# Fitting a minibinder to an acidic, partly hydrophobic site on an archaeal nucleotidyltransferase domain

This site posed a familiar chemical problem: hydrophobic side chains lay interspersed with acidic ones, across a helical face and the neighbouring strands and loops. A binder for such a surface has to cover the nonpolar patches while leaving the carboxylates access to water or a polar partner. The target was an archaeal nucleotidyltransferase domain-containing protein, and the binder was a helical miniprotein of 94 residues. All structures and binding outcomes here were predicted by computation, and none was measured.

Target sequence: MSRDKLHPPALEKFLHEVNKKYSERIDKVILFGSYARGDYTQESDIDLLVVWKGKLLEGWEDLENIAADILVEYGVVISLKIVSPEEYKAMIDLQMPFIQTLEREGVVFG

Starting binder: SAKEILEILKIKIEKHKPYVDILKEHLKDKKIYTLKDFVEKLGNMPKGEFMSVLKNIKKEEGIPITSPEMKALQSIYLFIRANKDILLSELDKQ

Predicted complex (target, then binder):
């Protein structure tokens, strides 16, 4: 399996820009969904969970601005789920079904 | 939280209201009266259709797709697309 199949150019560019600009505010980024499983199509969104240490309003503004650039440049939707470290911990503590999915198929960056 | 997600959308829309109004004019749906209608329209809109609407705005209004104004509309679309069900559920409580 080639590296390009797991890390398409759009995802690679998104992660590069996010790391360059906001690495200090990010606890982790987790790829999930069809891209993590490897069964995506041309029309699939790239699903990312971002554990964001800053104010959530700023996270949505800053990361969606980068996602907008990716949409224009690559025609690819980066679908973001942004949570605080506290929310992420709560999801783990409650053993939410989504957390089980992330543990099974998620690809962690960072 | 669901309330925070809806509040963020309201802030995004208010901050960029003149361009959101232009976007609404270029959507061909005269049944968009409420925030819920707007969320339903954009949340169900394929990415290709949305980009075509933006290209028409560029053509008719002279605003480059890469401009901050058009990026704000793209950000609103992406936000609604990612959070459609949460937004609609919260709007139904009102």
């Amino acid at each position: 399996m080639s590296r390009d199949k797991l890390h398409p150019p759009a995802l690679e560019k998104f992660l590069h820009e996010v790391n360059k600009k906001y690495s200090e505010r990010i606890d982790k980024v987790i790829l999930f969904g069809s891209y993590a499983r490897g069964d995506y199509t041309q029309e699939s969104d790239i699903d990312l969970l971002v554990v964001w240490k800053g104010k959530l309003l700023e996270g949505w503004e800053d990361l969606e601005n980068i996602a907008a650039d990716i949409l224009v440049e690559y025609g690819v939707v980066i679908s973001l789920k942004i949570v605080s470290p506290e929310e992420y911990k709560a999801m783990i503590d409650l053993q939410m079904p989504f957390i089980q999915t992330l543990e099974r198929e998620g690809v962690v960056f960072g | 939280s669901a309330k925070e997600i809806l509040e963020i959308l309201k802030i995004k829309i208010e901050k960029h209201k003149p361009y959101v109004d232009i976007l609404k004019e270029h959507l061909k749906d005269k049944k968009i009266y409420t925030l819920k209608d707007f969320v339903e329209k954009l949340g169900n809109m394929p990415k290709g259709e949305f980009m075509s609407v933006l290209k028409n705005i560029k053509k008719e209004e002279g605003i480059p797709i890469t401009s901050p104004e058009m990026k704000a509309l793209q950000s609103i679309y992406l936000f609604i697309r990612a959070n459609k069900d949460i937004l609609l559920s919260e709007l139904d409580k009102q």

Each variant carried one substitution and was compared with the template, meaning the best design up to that point. The starting binder was the first template.

## 1. I8→L

Binder I8, in helix 1, lay against target L57 and W60. When I8→L went into the binder, predicted affinity fell, and the substitution was dropped.

Leucine reached the same residues, but binder I5 lost its contact with target W60, while the backbone of binder A82 gained a hydrogen bond to target K81. Since leucine and isoleucine are isomers, shape was the likely issue: moving the branch point may have disturbed the fit around the tryptophan.

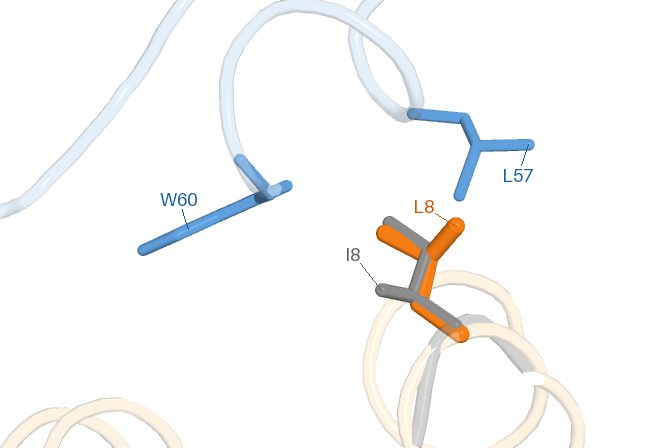
Binder I8→L beside target L57 and W60, with the old side chain in gray, the new one in orange and target residues in blue. Dashes in these pictures mark polar contacts in a single prediction; the text goes by what most predictions agree on, which may be fewer bonds.

## 2. Y33→K

Binder Y33 sat in a loop and had no lasting contact with the target. According to the structural model, Y33→K left binding essentially unaffected, so the template stayed.

Lysine did not engage the target either. A positive charge can complement an acidic surface, but this one was presumably too far away to help.

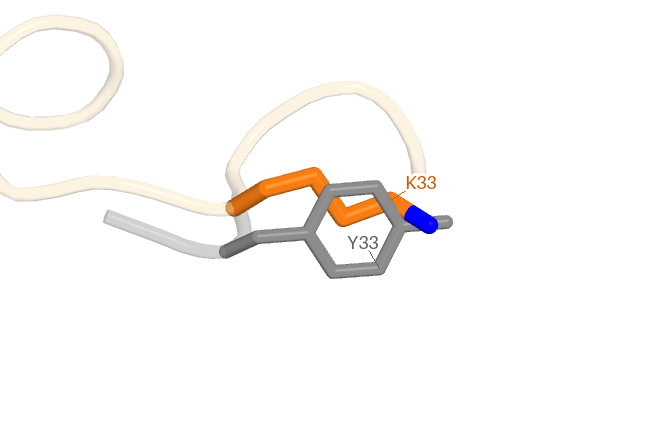
Binder Y33→K, with no target residue near enough to be drawn.

## 3. A82→L

Binder A82, in helix 4, just grazed the target strand at S79 and L80. Introducing A82→L lowered predicted binding sharply, and the variant was discarded.

The model could no longer place the binder with confidence, so there were no reliable new contacts to inspect. One plausible reading is that the helix ran so close to the strand that a methyl group fitted where leucine could not.

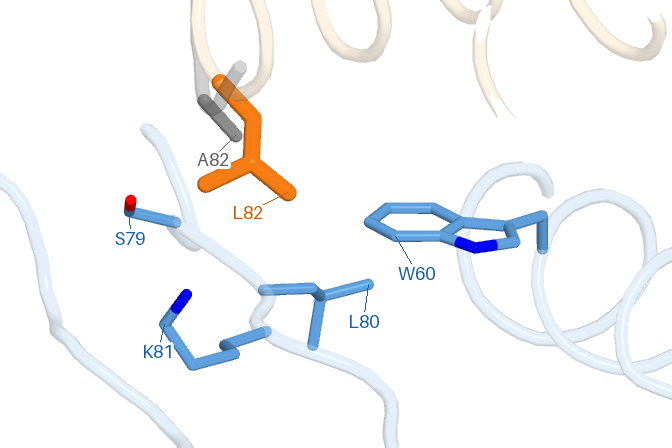
Binder A82→L with target W60, S79, L80 and K81.

## 4. K47→P

Binder K47, in helix 3, hydrogen-bonded to the backbone of target G75 and rested against target V77. With K47→P in the binder, predicted affinity fell, and lysine was retained.

Proline kept the V77 contact but had no donor for the hydrogen bond, and it may also have strained the helix. Elsewhere, binder I8 lost touch with target W60, while binder K12, S75 and F79 gained interactions with target E64. Those gains apparently did not make up for the losses.

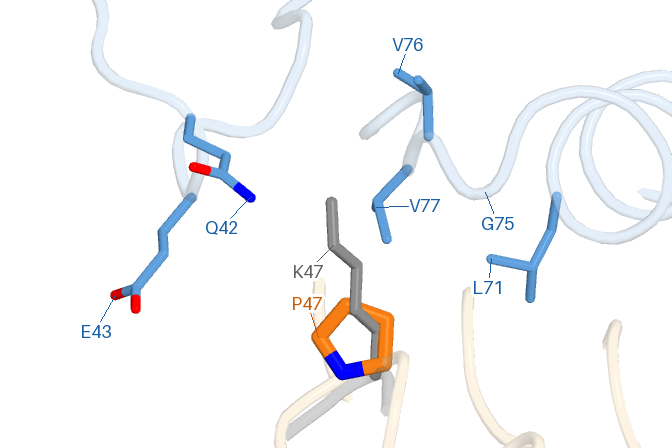
Binder K47→P near target L71, G75, V76 and V77.

## 5. E4→D

Binder E4, in helix 1, sat close to target E87, a pairing of like charges. In the structural model, E4→D left binding about where it was, and the template did not change.

The shorter aspartate had no persistent target contact. Withdrawing the carboxylate brought no evident benefit, which suggested that the repulsion had been mild, perhaps because water screened it.

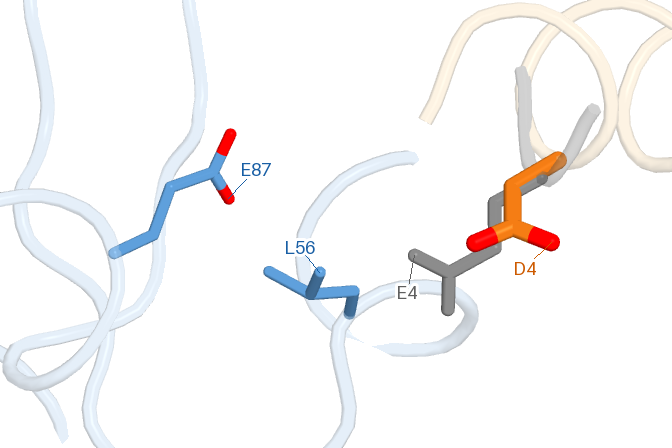
Binder E4→D with target L56 and E87.

## 6. K12→F

Binder K12, also in helix 1, only brushed target W60, E61 and E64. Introducing K12→F raised predicted binding, and this variant became the template.

Phenylalanine settled against target L57, W60 and E61. Binder S75 also gained contact with target E64, including a hydrogen bond to its backbone. Despite the nearby acids, the lysine had formed no stable salt bridge, and a nonpolar residue probably suited the edge of the L57/W60 patch better. The result did not establish whether the ring itself mattered.

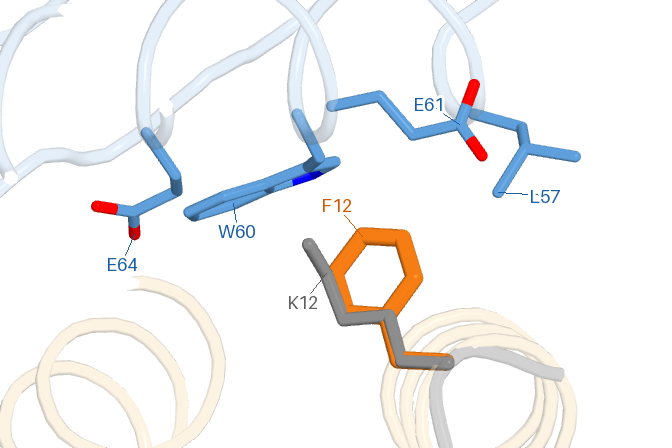
Binder K12→F with target L57, W60, E61 and E64.

## 7. N83→F

Binder N83, in helix 4, made only glancing contact with target W60. When N83→F went into the new template, predicted affinity fell steeply, so asparagine stayed.

The phenylalanine did reach target W60 and K81, but binder I5 lost its contact with target W60 and binder L78 lost its contact with target L71. The bulky ring may have wedged the surfaces apart, making local contacts at the expense of the overall fit.

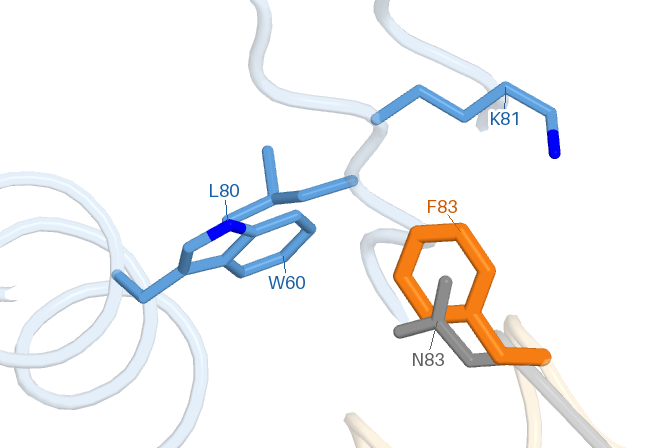
Binder N83→F with target W60, L80 and K81.

## 8. K47→W

In the template, binder K47 lay against target G75 and V77 and still donated its hydrogen bond to the G75 backbone. According to the model, K47→W greatly decreased binding, and it was not kept.

Tryptophan touched target L71, G75 and V77, and binder A82 gained contact with target S79, but the hydrogen bond was gone. Proline had lost the same bond, so the position probably favored a slender, flexible side chain with a donor at its tip. The bulk of the indole may explain the larger penalty.

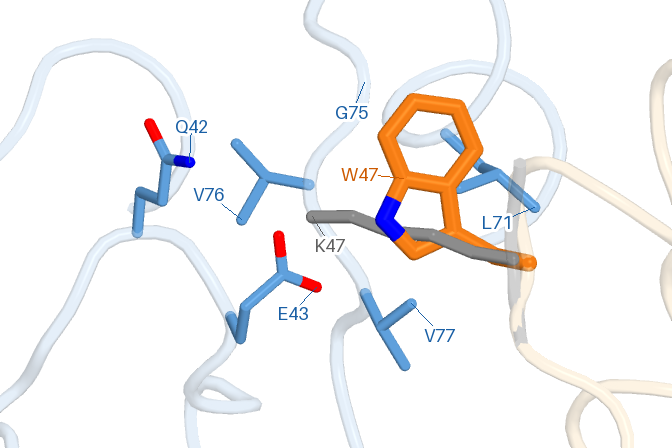
Binder K47→W near target L71, G75, V76 and V77.

## 9. I11→G

Binder I11, in helix 1, rested against target L57. Introducing I11→G lowered predicted binding, and the template kept its isoleucine.

Glycine had no side chain with which to hold that contact. The cost probably came from uncovering part of the hydrophobic patch, though glycine's poor helix propensity could also have contributed.

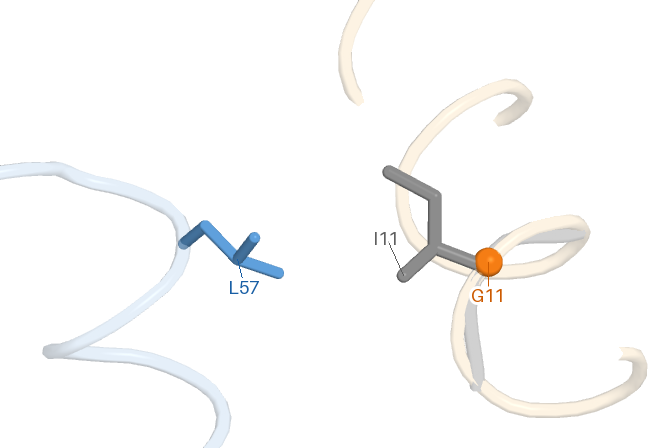
Binder I11→G beside target L57.

## 10. N83→S

This variant returned to binder N83, at the fringe of target W60. With N83→S in the binder, predicted affinity held, and the template remained as it was.

Serine grazed W60 much as asparagine had, and binder A82 picked up contact with target S79. Set beside the phenylalanine result, this suggested that the position needed to stay compact but had no particular need for the amide.

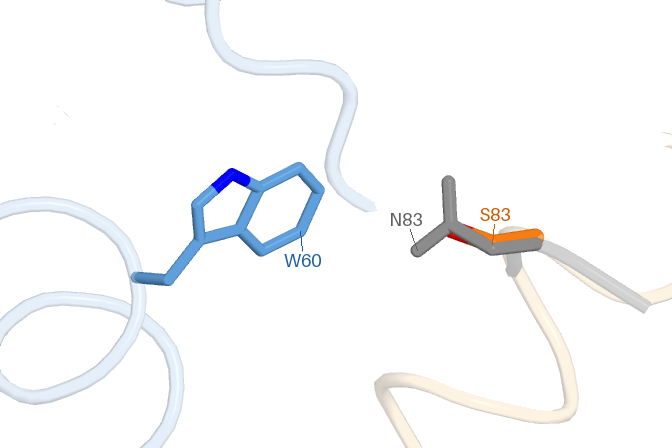
Binder N83→S beside target W60.

## 11. I13→V

Binder I13 belonged to helix 1 but made no sustained contact with the target. The model indicated that I13→V left binding largely unaffected, and it was not carried forward.

Valine stayed out of the interface too. Removing one methylene while keeping a branched, nonpolar side chain probably changed little that the target could sense.

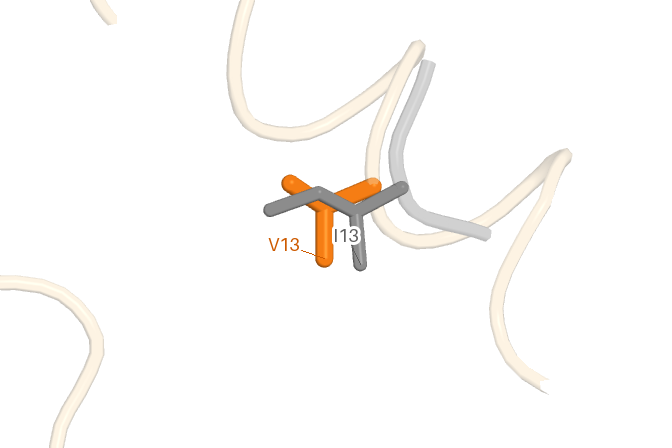
Binder I13→V, with no target residue within drawing range.

## 12. E40→K

Binder E40, in helix 2, lay outside the interface. Introducing E40→K left predicted binding intact, with no change of template.

The lysine found no partner on the target. As with Y33→K, making the binder more positive away from the contact surface appeared to do little, even against an acidic site.

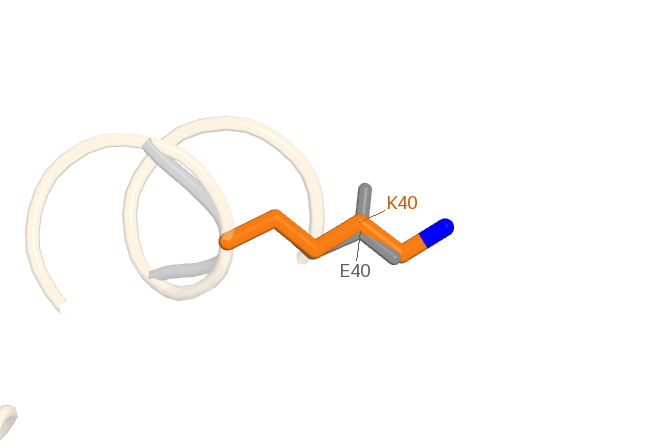
Binder E40→K, with no target residue close enough to show.

## 13. S75→A

Binder S75, in helix 4, touched target E64 and hydrogen-bonded to its backbone. When S75→A went into the binder, predicted affinity held, and serine remained in the template.

Alanine kept the contact without the hydrogen bond. The hydroxyl therefore seemed dispensable, either because it contributed little or because alanine's preference for helices offset its loss.

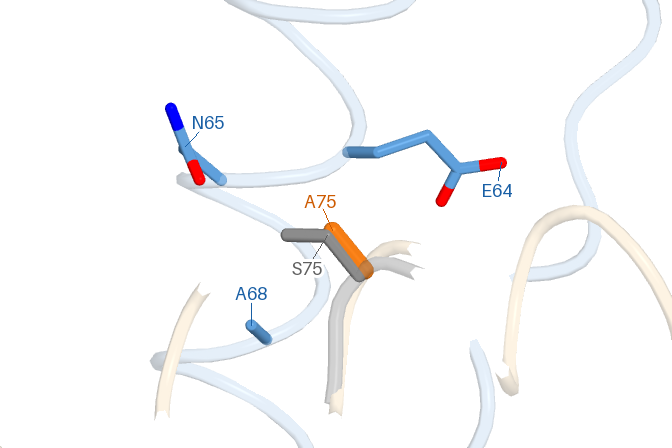
Binder S75→A with target E64, N65 and A68.

## 14. Q74→I

Binder Q74, in helix 4, lay against target A68. According to the structural model, Q74→I increased binding, and the variant became the template, now carrying both F12 and I74.

Isoleucine contacted the same alanine, while binder L78 lost its contact with target L71, so the contacts alone did not explain the gain. A likely reason is that a hydrocarbon side chain covered the A68 methyl group without the cost of partly desolvating an amide.

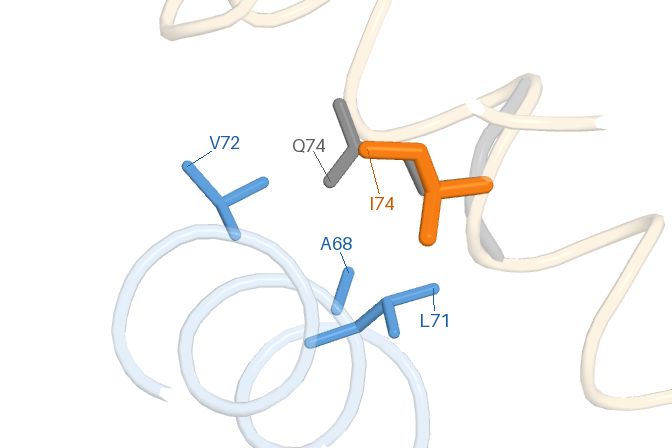
Binder Q74→I with target A68, L71 and V72.

## 15. I5→W

Binder I5, near the start of helix 1, leaned against target W60. Introducing I5→W left predicted binding about the same, and the substitution was not adopted.

The new tryptophan traded that contact for one with target K81 and a hydrogen bond to the backbone of target I82. Binder S1 gained a backbone hydrogen bond to target E87 and binder A82 met target S79, while binder L78 lost target A68. The gains and losses may have roughly cancelled.

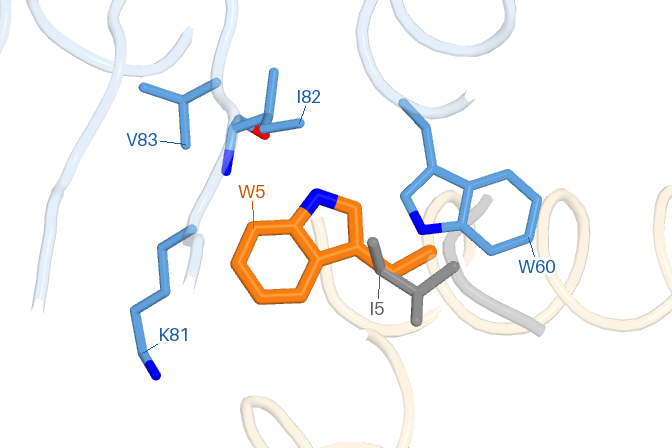
Binder I5→W with target W60, K81, I82 and V83.

## 16. F79→M

Binder F79 met target W60 from helix 4. With F79→M in the binder, predicted affinity held, so the template stayed.

Methionine preserved the W60 contact, and binder S1, A82 and L78 showed the same changes as in the previous variant. A flexible hydrophobic side chain apparently served as well as a ring, which argued against any requirement for aromatic stacking.

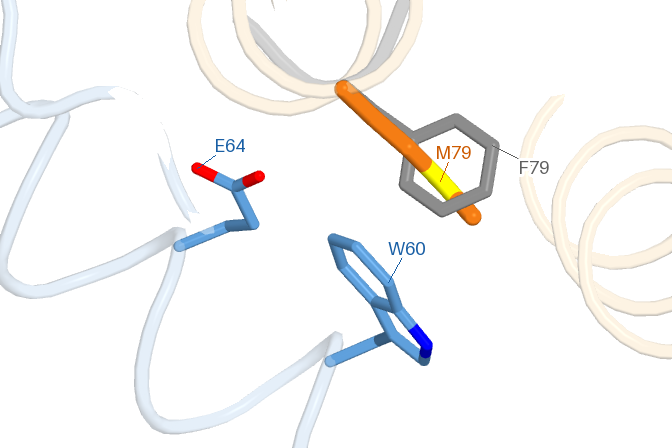
Binder F79→M with target W60 and E64.

## 17. R81→L

Binder R81, in helix 4, formed a salt bridge with target D45 and lay along target V77. In the model, R81→L left binding essentially unaffected, and arginine was retained.

Leucine kept the V77 contact and gave up the salt bridge. Ion pairs often yield little once desolvation is paid for, and the nonpolar stem of the arginine may have been its more useful part.

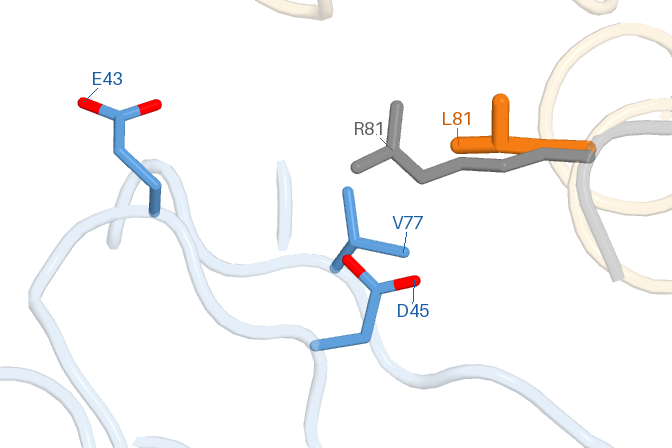
Binder R81→L with target E43, D45 and V77.

## 18. F12→M

Binder F12 sat against target L57, W60 and E61. Introducing F12→M left predicted binding intact, and phenylalanine stayed in the template.

Methionine made no consistent target contact, so the contacts did not account for this tolerance. The earlier gain from K12→F may have owed as much to replacing lysine with something nonpolar as to the ring's own packing.

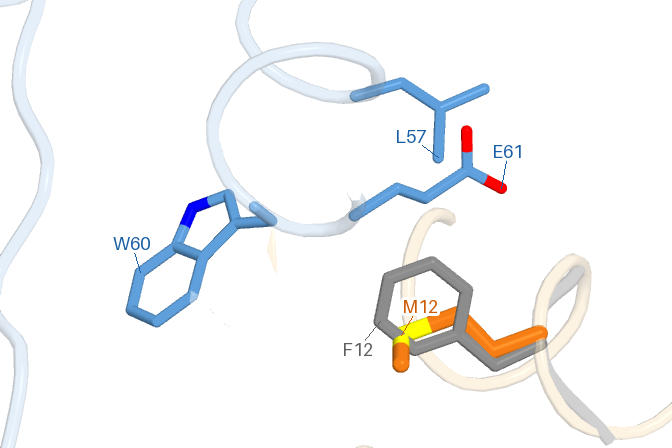
Binder F12→M with target L57, W60 and E61.

## 19. E4→Q

Binder E4 still sat near the like charge of target E87. When E4→Q went into the binder, predicted affinity held, and the template was unchanged.

Glutamine lightly brushed target L56 and E87, and binder L78 lost contact with target A68. Neither shortening nor neutralizing the side chain had helped, so this repulsion was probably a minor factor.

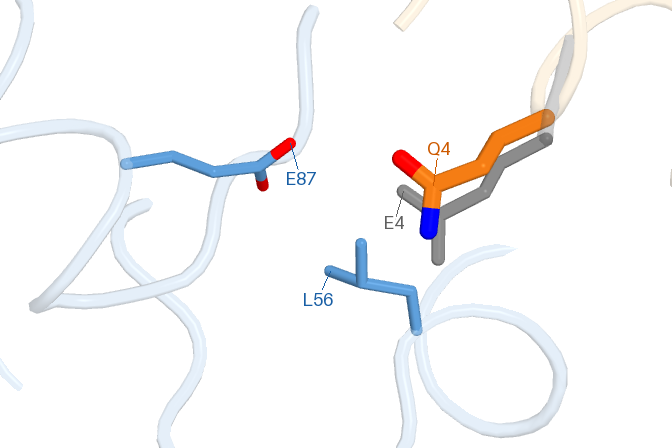
Binder E4→Q with target L56 and E87.

## The resulting design

The best design carried K12→F and Q74→I. It was predicted to bind far better than the starting binder, with a confidently modelled interface.

Final binder: SAKEILEILKIFIEKHKPYVDILKEHLKDKKIYTLKDFVEKLGNMPKGEFMSVLKNIKKEEGIPITSPEMKALISIYLFIRANKDILLSELDKQ

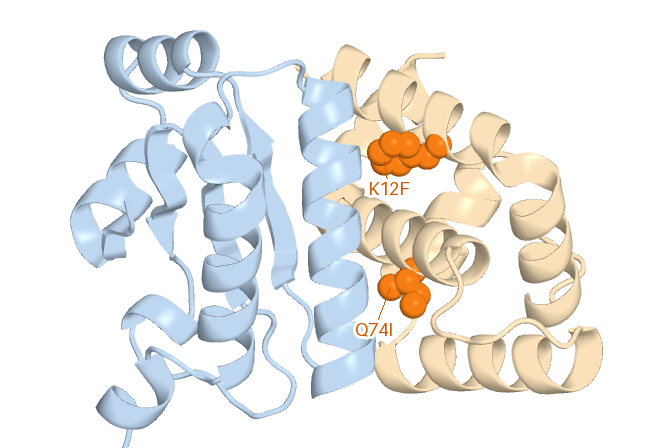
The final complex, with the target in pale blue, the binder in pale orange and the side chains that differ from the start as orange spheres.

## What this target wanted from a binder

The predictions favored well-fitted nonpolar cover over two regions. Target L57 and W60 were covered by binder I5, I8, I11, F12 and F79. Position 8 preferred isoleucine to leucine, and position 11 suffered without its side chain. Positions 12 and 79 accepted either phenylalanine or methionine, and position 5 tolerated tryptophan.

The second region comprised target A67, A68, L71, V72 and V77, met by binder K47, M51, I65, I74, L78 and R81. Isoleucine was favored over glutamine at position 74. Binder M51, I65 and L78 were never varied, so their importance rested on contacts alone.

Among the polar interactions, the hydrogen bond from binder K47 to the target G75 backbone looked most worth preserving. The binder's S75 hydroxyl and R81 salt bridge could each be removed at little predicted cost. The final model also paired binder K15 with target E61 and binder K71 with target D69, but neither salt bridge was tested.

Charge changes at binder positions 4, 33 and 40 made little predicted difference. The predictions favored keeping lysine at position 47, alanine at 82 and a compact residue at 83, and the main thing to avoid was added bulk at those positions, which brought the largest predicted losses.